The surface this binder covers is mostly helical, running from a hydrophobic patch beside a loop, across a stretch of small side chains, to a charged edge of glutamate and arginines. It belongs to an Actinomycetota protein of the polyketide cyclase / dehydrase and lipid transport family.

The target sequence, possibly one domain of the protein: MSVATSNKQGEVLGASLFAPVRPGALYEALLDVRGFPGWAPGVKRVEILEGAGSRGMVSEWEVSLLGARRKVLSVLEEAEPHGLLRWTYEGPISGYGECVIRDRGDGVLAEFRTQLRPEDVLLRSIMRSSPARGAARVELKRCLARLGQKVCGGGEVRVGPLAGF

The starting design, a 69-residue minibinder that meets the target with two helices and a loop: MSKKNRKRLKELQRNIALPDETIAFAERQLAAPPGAYFILTEEQKQIYKNFRDYLRQLKNEAGEEIAAL

Here is the predicted structure of the unmutated complex.
Amino acid sequence: MSVATSNKQGEVLGASLFAPVRPGALYEALLDVRGFPGWAPGVKRVEILEGAGSRGMVSEWEVSLLGARRKVLSVLEEAEPHGLLRWTYEGPISGYGECVIRDRGDGVLAEFRTQLRPEDVLLRSIMRSSPARGAARVELKRCLARLGQKVCGGGEVRVGPLAGF
Amino acid sequence: MSKKNRKRLKELQRNIALPDETIAFAERQLAAPPGAYFILTEEQKQIYKNFRDYLRQLKNEAGEEIAAL
Repeated sequence: MSVATSNKQGEVLGASLFAPVRPGALYEALLDVRGFPGWAPGVKRVEILEGAGSRGMVSEWEVSLLGARRKVLSVLEEAEPHGLLRWTYEGPISGYGECVIRDRGDGVLAEFRTQLRPEDVLLRSIMRSSPARGAARVELKRCLARLGQKVCGGGEVRVGPLAGF
Repeated sequence: MSKKNRKRLKELQRNIALPDETIAFAERQLAAPPGAYFILTEEQKQIYKNFRDYLRQLKNEAGEEIAAL
């Protein structure tokens, strides 16, 4: 049985980014949520509703999910400086996200995992489909490429798979 | 029209509206102009074509079911 045929968790995406930067550069770029509209495809607006860059920060995001425009609340659940960010999504879209940043000496390897679970039954069904999962993976890789280019400027970034995704 | 058919019709009409937005997204990605920050590979273009075709099929099936009500 192939992994693609048996994947019943279709709403979870994973990818990795290597960038020749220090862990702090990547961590701070991700924590700077109001900066996302300037570089992240599909992010139109971000507003911090509560907190400032630590556990408990609440932000509201206007995003495009494969063309479907939605507002998402994000709650920062864990922020280990330079090593880990975890957040949850609330409201009309639920789920979670995680970035683990691993120092590799000549750069960092960041491992991203995210689940986006729309309340809208049709949108959820579409996003679980094989074609939509494919498109969502390309969009995630696109976002990671832009993040890498933002933090390192002219350095070579690599975007790749995450095992099991 | 019966209560069951009215409920089904509303459901099918939603199935047509949302795909239009996501089809348009896929077509925009396929038509990205030269000089975009992220240039799709041929494999990635095929992924967006498959997504678009899936959505067109979903919309077409909903339309056929509406016509049968």

All structures and outcomes here are computed predictions, and none has been measured in an experiment. Each candidate carries one binder mutation and is compared with the incumbent, the best design so far, from which it is made.

Binder F38, in the loop, rests against target V138, R142 and A145. Does F38W strengthen binding?

Result: No, predicted binding stays about the same. Tryptophan keeps target R142 and A145 but loses V138, so the larger ring appears to add nothing.

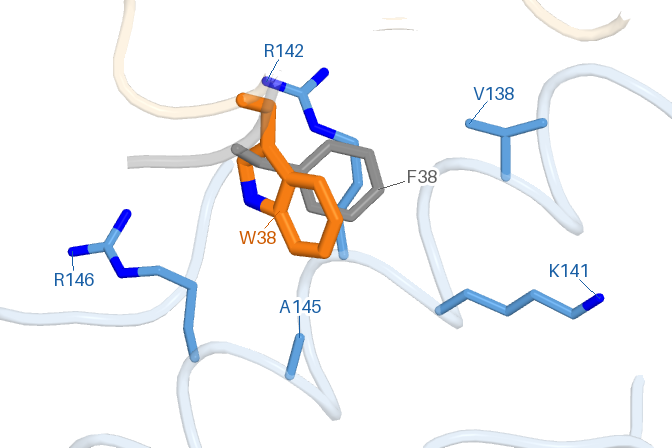
F38W, with the old side chain gray, the new one orange, and target V138, R142 and A145 among the blue residues. Dashes in these pictures mark polar contacts in a single prediction; a bond that most other predictions lack is treated as absent in the text.

Binder Y54, in helix 2, lies against target S129 and P131. Should Y54F be considered a downgrade from the incumbent?

Result: No, it is predicted to be a lateral move. Phenylalanine keeps the same contacts, suggesting that the hydroxyl is dispensable.

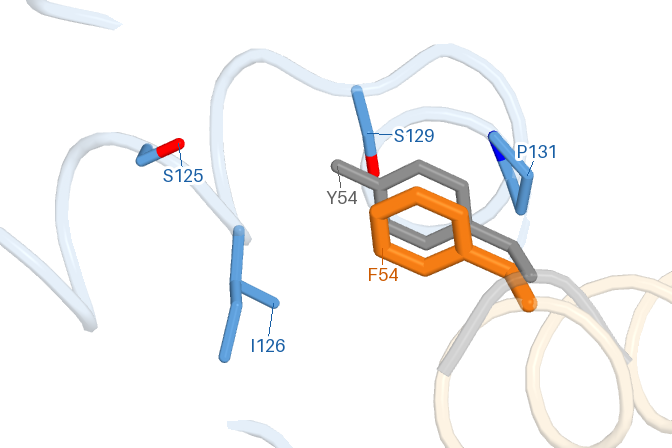
Y54F beside target S125, I126, S129 and P131.

Binder L40, in the loop, only grazes target V138. Is L40I likely to strengthen binding?

Result: No, the prediction is neutral. Isoleucine makes no lasting contact, and there was probably little to lose.

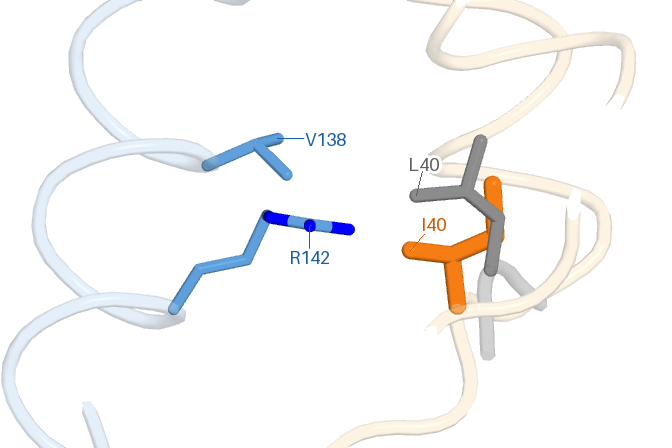
L40I near target V138 and R142.

Binder F51, in helix 2, sits among target L66, P131, A132 and A135. Does F51W strengthen binding?

Result: No, predicted binding gets weaker. Tryptophan keeps those partners, and binder T22 gains a hydrogen bond to the target's L66 backbone. However, binder I47 loses target V138 and binder Y54 loses target P131, as though the bulkier ring nudges helix 2 out of place.

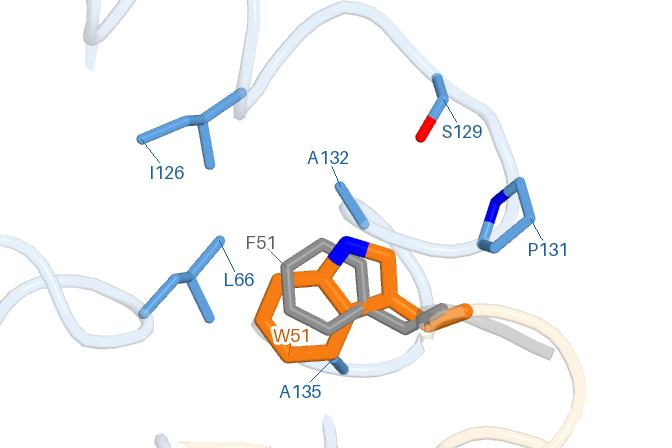
F51W among target L66, P131, A132 and A135.

Binder F25, in helix 1, covers target L66, G67 and E139. Is F25V a downgrade?

Result: Yes, a large predicted downgrade. The binder can no longer be placed reliably on the target. A short, branched valine probably cannot span the surface that the ring covers.

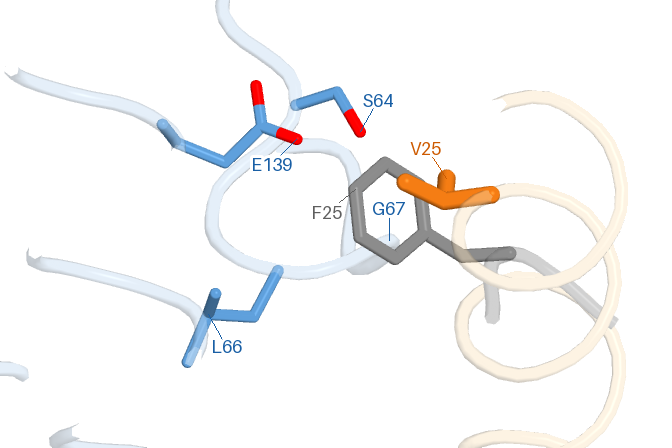
F25V with target S64, L66, G67 and E139.

Back at binder F51, with its nonpolar target partners L66, P131, A132 and A135, is F51H likely to strengthen binding?

Result: No, it is expected to weaken it greatly. Histidine loses target L66 while keeping the rest. A smaller, polar ring seems ill suited to this hydrophobic site, where phenylalanine outperforms both replacements.

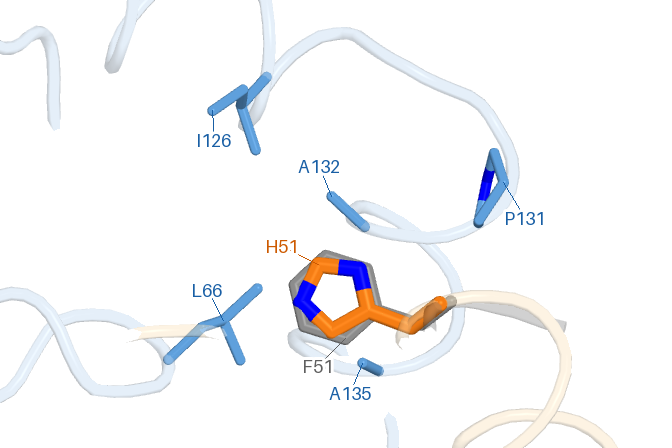
F51H among target L66, P131, A132 and A135.

Binder L58, in helix 2, leans on target I126. Does L58S strengthen binding?

Result: No, modelled binding weakens. Serine has no steady contact with the target, probably because it is too short and polar to cover the isoleucine.

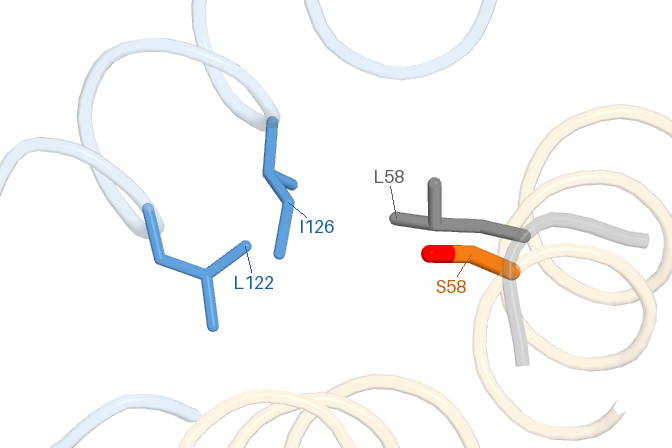
L58S near target L122 and I126.

Should F25L, which replaces the binder ring lying over target L66, G67 and E139, be considered a downgrade?

Result: Yes, a severe one in the prediction, with no dependable bound arrangement. Leucine is hydrophobic and longer than valine, so the missing feature may be a flat ring.

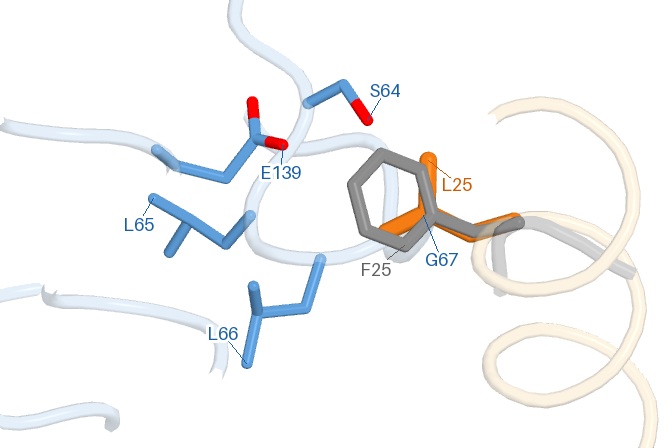
F25L laid onto the incumbent's pose, beside target L66, G67 and E139.

Binder Y48, in helix 2, touches target A135 and V138 and hydrogen-bonds to E139. Is Y48L likely to strengthen binding?

Result: No, predicted binding is far weaker, and the binder's placement becomes uncertain. Leucine removes both ring and hydroxyl, so the cost cannot be assigned to either alone.

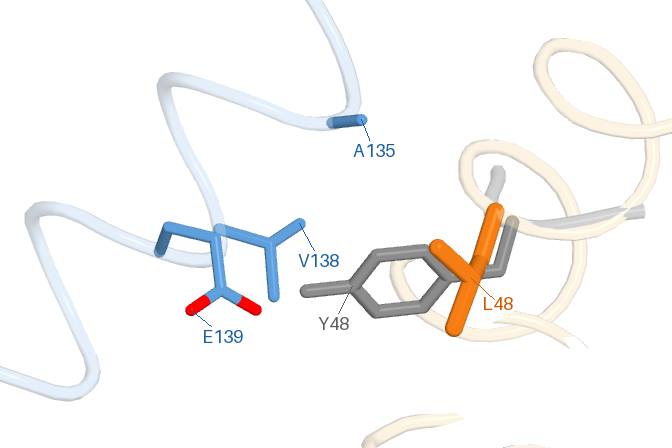
Y48L laid onto the incumbent's pose, beside target A135, V138 and E139.

Binder L18, in helix 1, nestles against target L122, L123 and I126. Does L18R strengthen binding?

Result: No, computed binding gets weaker. Arginine forms a salt bridge with target D120 and keeps L122, but gives up L123 and I126. Binder T22 and F51 gain contacts with target L66 and I126, respectively, yet the lost hydrophobic packing apparently outweighs all these gains.

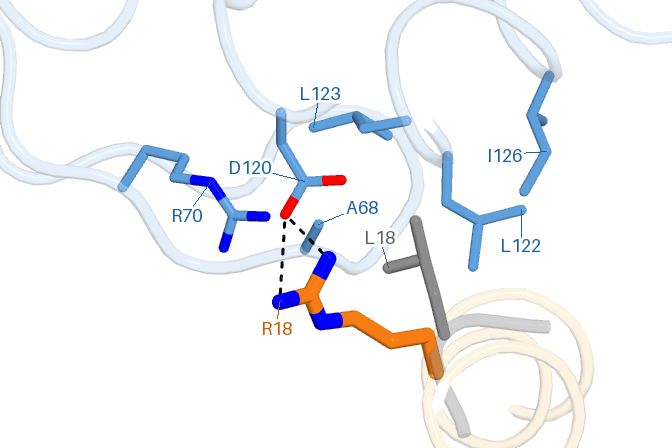
L18R with target D120, L122, L123 and I126.

Binder Q29, in helix 1, hydrogen-bonds to target R142. Is Q29S a step down from the incumbent?

Result: No, essentially a lateral move in the prediction. Serine only brushes target E139 and R142, while binder F51 picks up target I126. The hydrogen bond seems to be worth little, perhaps because water can replace it.

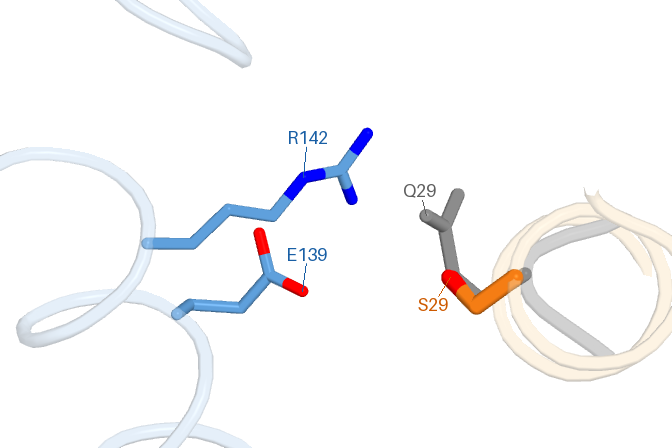
Q29S near target E139 and R142.

Binder E21, in helix 1, skims target G67 and A68. Is E21D likely to strengthen binding?

Result: No, it is expected to be neutral. Aspartate retains the charge and a faint contact with target G67, consistent with a peripheral position.

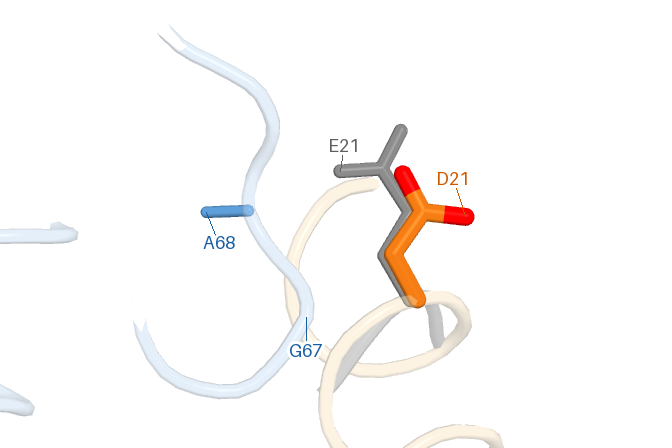
E21D beside target G67 and A68.

Does F25Y, adding a hydroxyl to the binder ring that meets target L66, G67 and E139, strengthen binding?

Result: No, predicted binding holds about level. Tyrosine preserves the packing and adds a hydrogen bond to target E139, and binder F51 gains target I126. The new bond may only repay the cost of stripping water from its partners.

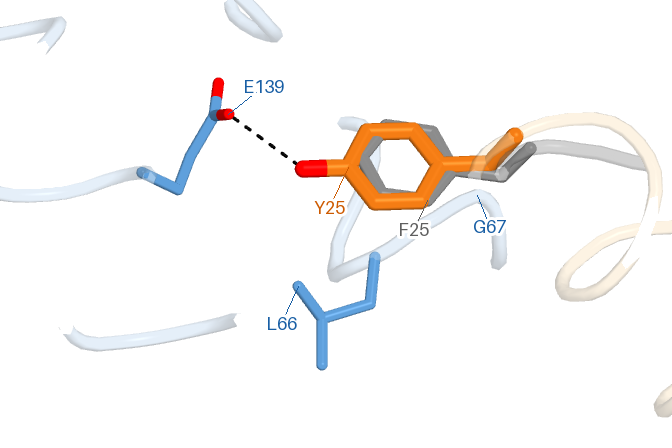
F25Y against target L66, G67 and E139.

Should F25H, at the same binder position facing target L66, G67 and E139, be considered a downgrade?

Result: No, it is modelled as a sideways step. Histidine keeps the packing and hydrogen-bonds to target E139, which binder Y48 now also presses against. Across the variants here, a flat ring seems to matter more than hydrophobicity.

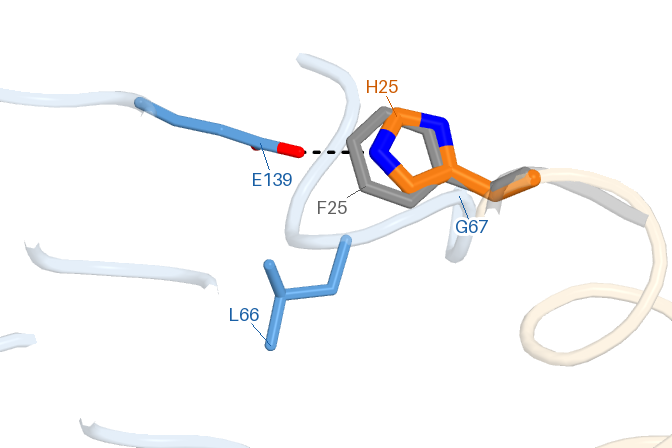
F25H against target L66, G67 and E139.

In the binder loop, F38 contacts target V138, R142 and A145. Is F38P likely to strengthen binding?

Result: Yes, stronger binding is predicted, and this candidate replaces the starting design as incumbent. Proline keeps target R142 and A145, while neighboring binder Y37 gains packing with target A145 and a hydrogen bond from its own backbone to target R146. Proline restricts backbone motion and may hold the loop in a favorable shape.

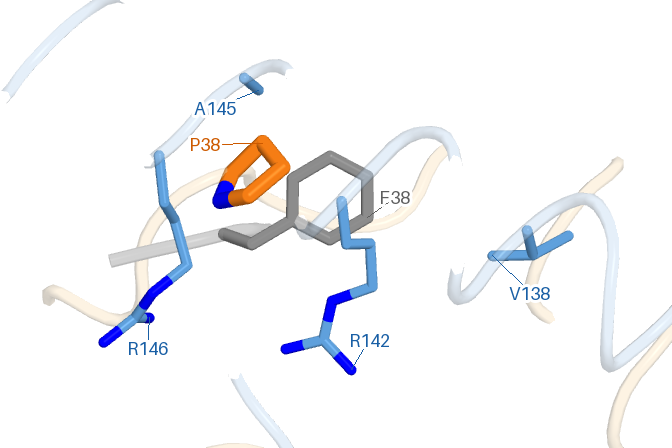
F38P with target V138, R142, A145 and R146.

Binder T22, in helix 1, scarcely reaches target L66 and A68. Does T22M, added to F38P, strengthen binding?

Result: Yes, it strengthens predicted binding and is carried forward. Methionine settles against target L66, L123 and I126, although binder L18 loses its contact with that isoleucine. The long, flexible side chain probably fills hydrophobic space between the target's loop and helix.

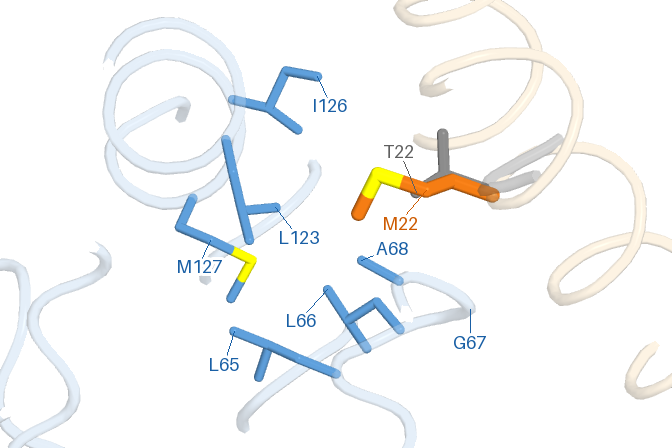
T22M among target L66, A68, L123 and I126.

Binder P19, in helix 1, lightly touches target L122 and I126. Is P19L a downgrade from the incumbent carrying F38P and T22M?

Result: No, it is a predicted upgrade and becomes the incumbent. Leucine makes steady contact with target L122. Removing a proline may also steady the helix, though this candidate cannot separate the two effects.

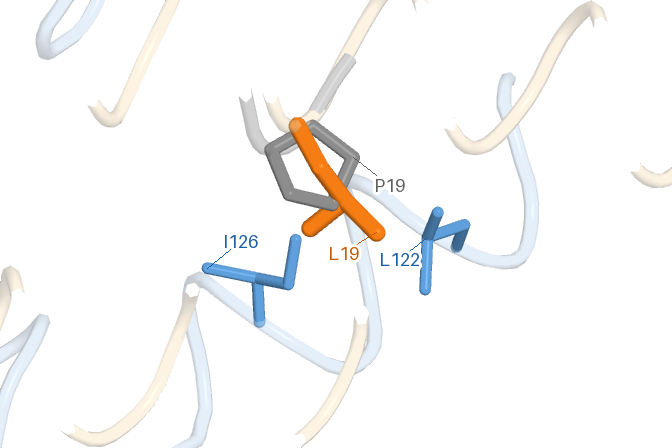
P19L beside target L122 and I126.

Binder Y37, in the loop, now lies along target A145, R146 and Q149, its backbone hydrogen-bonded to R146. Is Y37F likely to strengthen binding?

Result: No, the computed effect is neutral, and the incumbent stays. Phenylalanine reproduces these contacts, so the hydroxyl appears unnecessary.

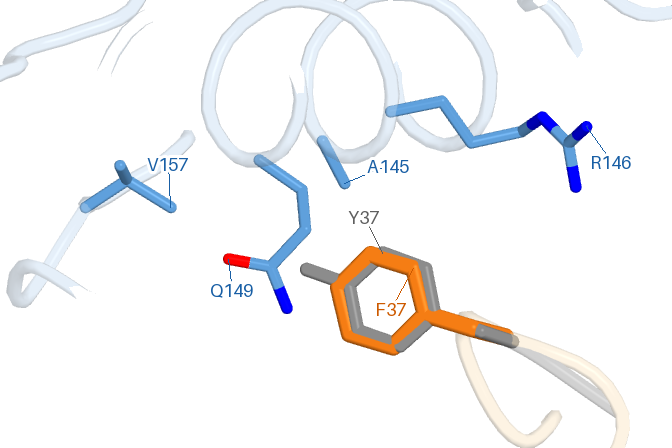
Y37F with target A145, R146, Q149 and V157.

Does Y37Q, which takes that binder ring away from target A145, R146 and Q149, strengthen binding?

Result: No, predicted binding stays about the same. Glutamine trades the old contacts for a hydrogen bond to target R142, and binder P38 loses target R142 and A145. The contacts do not explain why so much change costs so little.

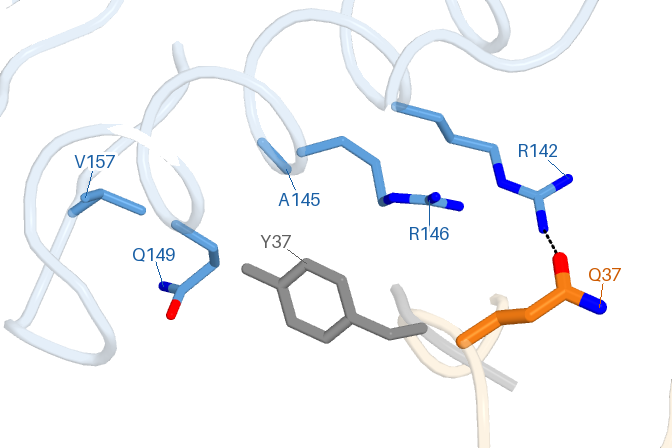
Y37Q with target R142, A145, R146 and Q149.

The best design overall combines P19L, T22M and F38P. Its interface is modelled with confidence, and it is predicted to bind far better than the start.

Its sequence: MSKKNRKRLKELQRNIALLDEMIAFAERQLAAPPGAYPILTEEQKQIYKNFRDYLRQLKNEAGEEIAAL

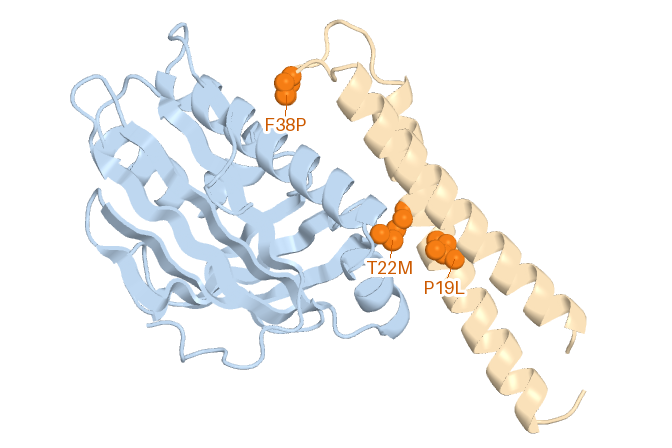
The final complex, with the target pale blue, the binder pale orange, and the side chains from P19L, T22M and F38P as orange spheres.

What, then, does this target want from a binder? The predictions favor an aromatic center. Binder position 25 needs a flat ring over target L66, G67 and E139, with phenylalanine, tyrosine and histidine about equal. Position 48 favors tyrosine, which reaches target E139, and position 51 favors phenylalanine against target L66, P131, A132 and A135.

Around the target's L122, L123 and I126, the predictions favor hydrophobic side chains: leucine at binder positions 18, 19 and 58, and methionine at 22. In the binder loop, proline does best of the residues tried at 38. Binder positions 21, 29, 37, 40 and 54 tolerate the mutations tried without benefiting.

The changes to avoid, by these predictions, are aliphatic replacements at binder 25 or 48, a bulkier or more polar ring at 51, and charged or small polar residues on the hydrophobic patch. An added hydrogen bond or salt bridge is no assurance of better predicted binding, especially when it comes at the expense of nonpolar packing.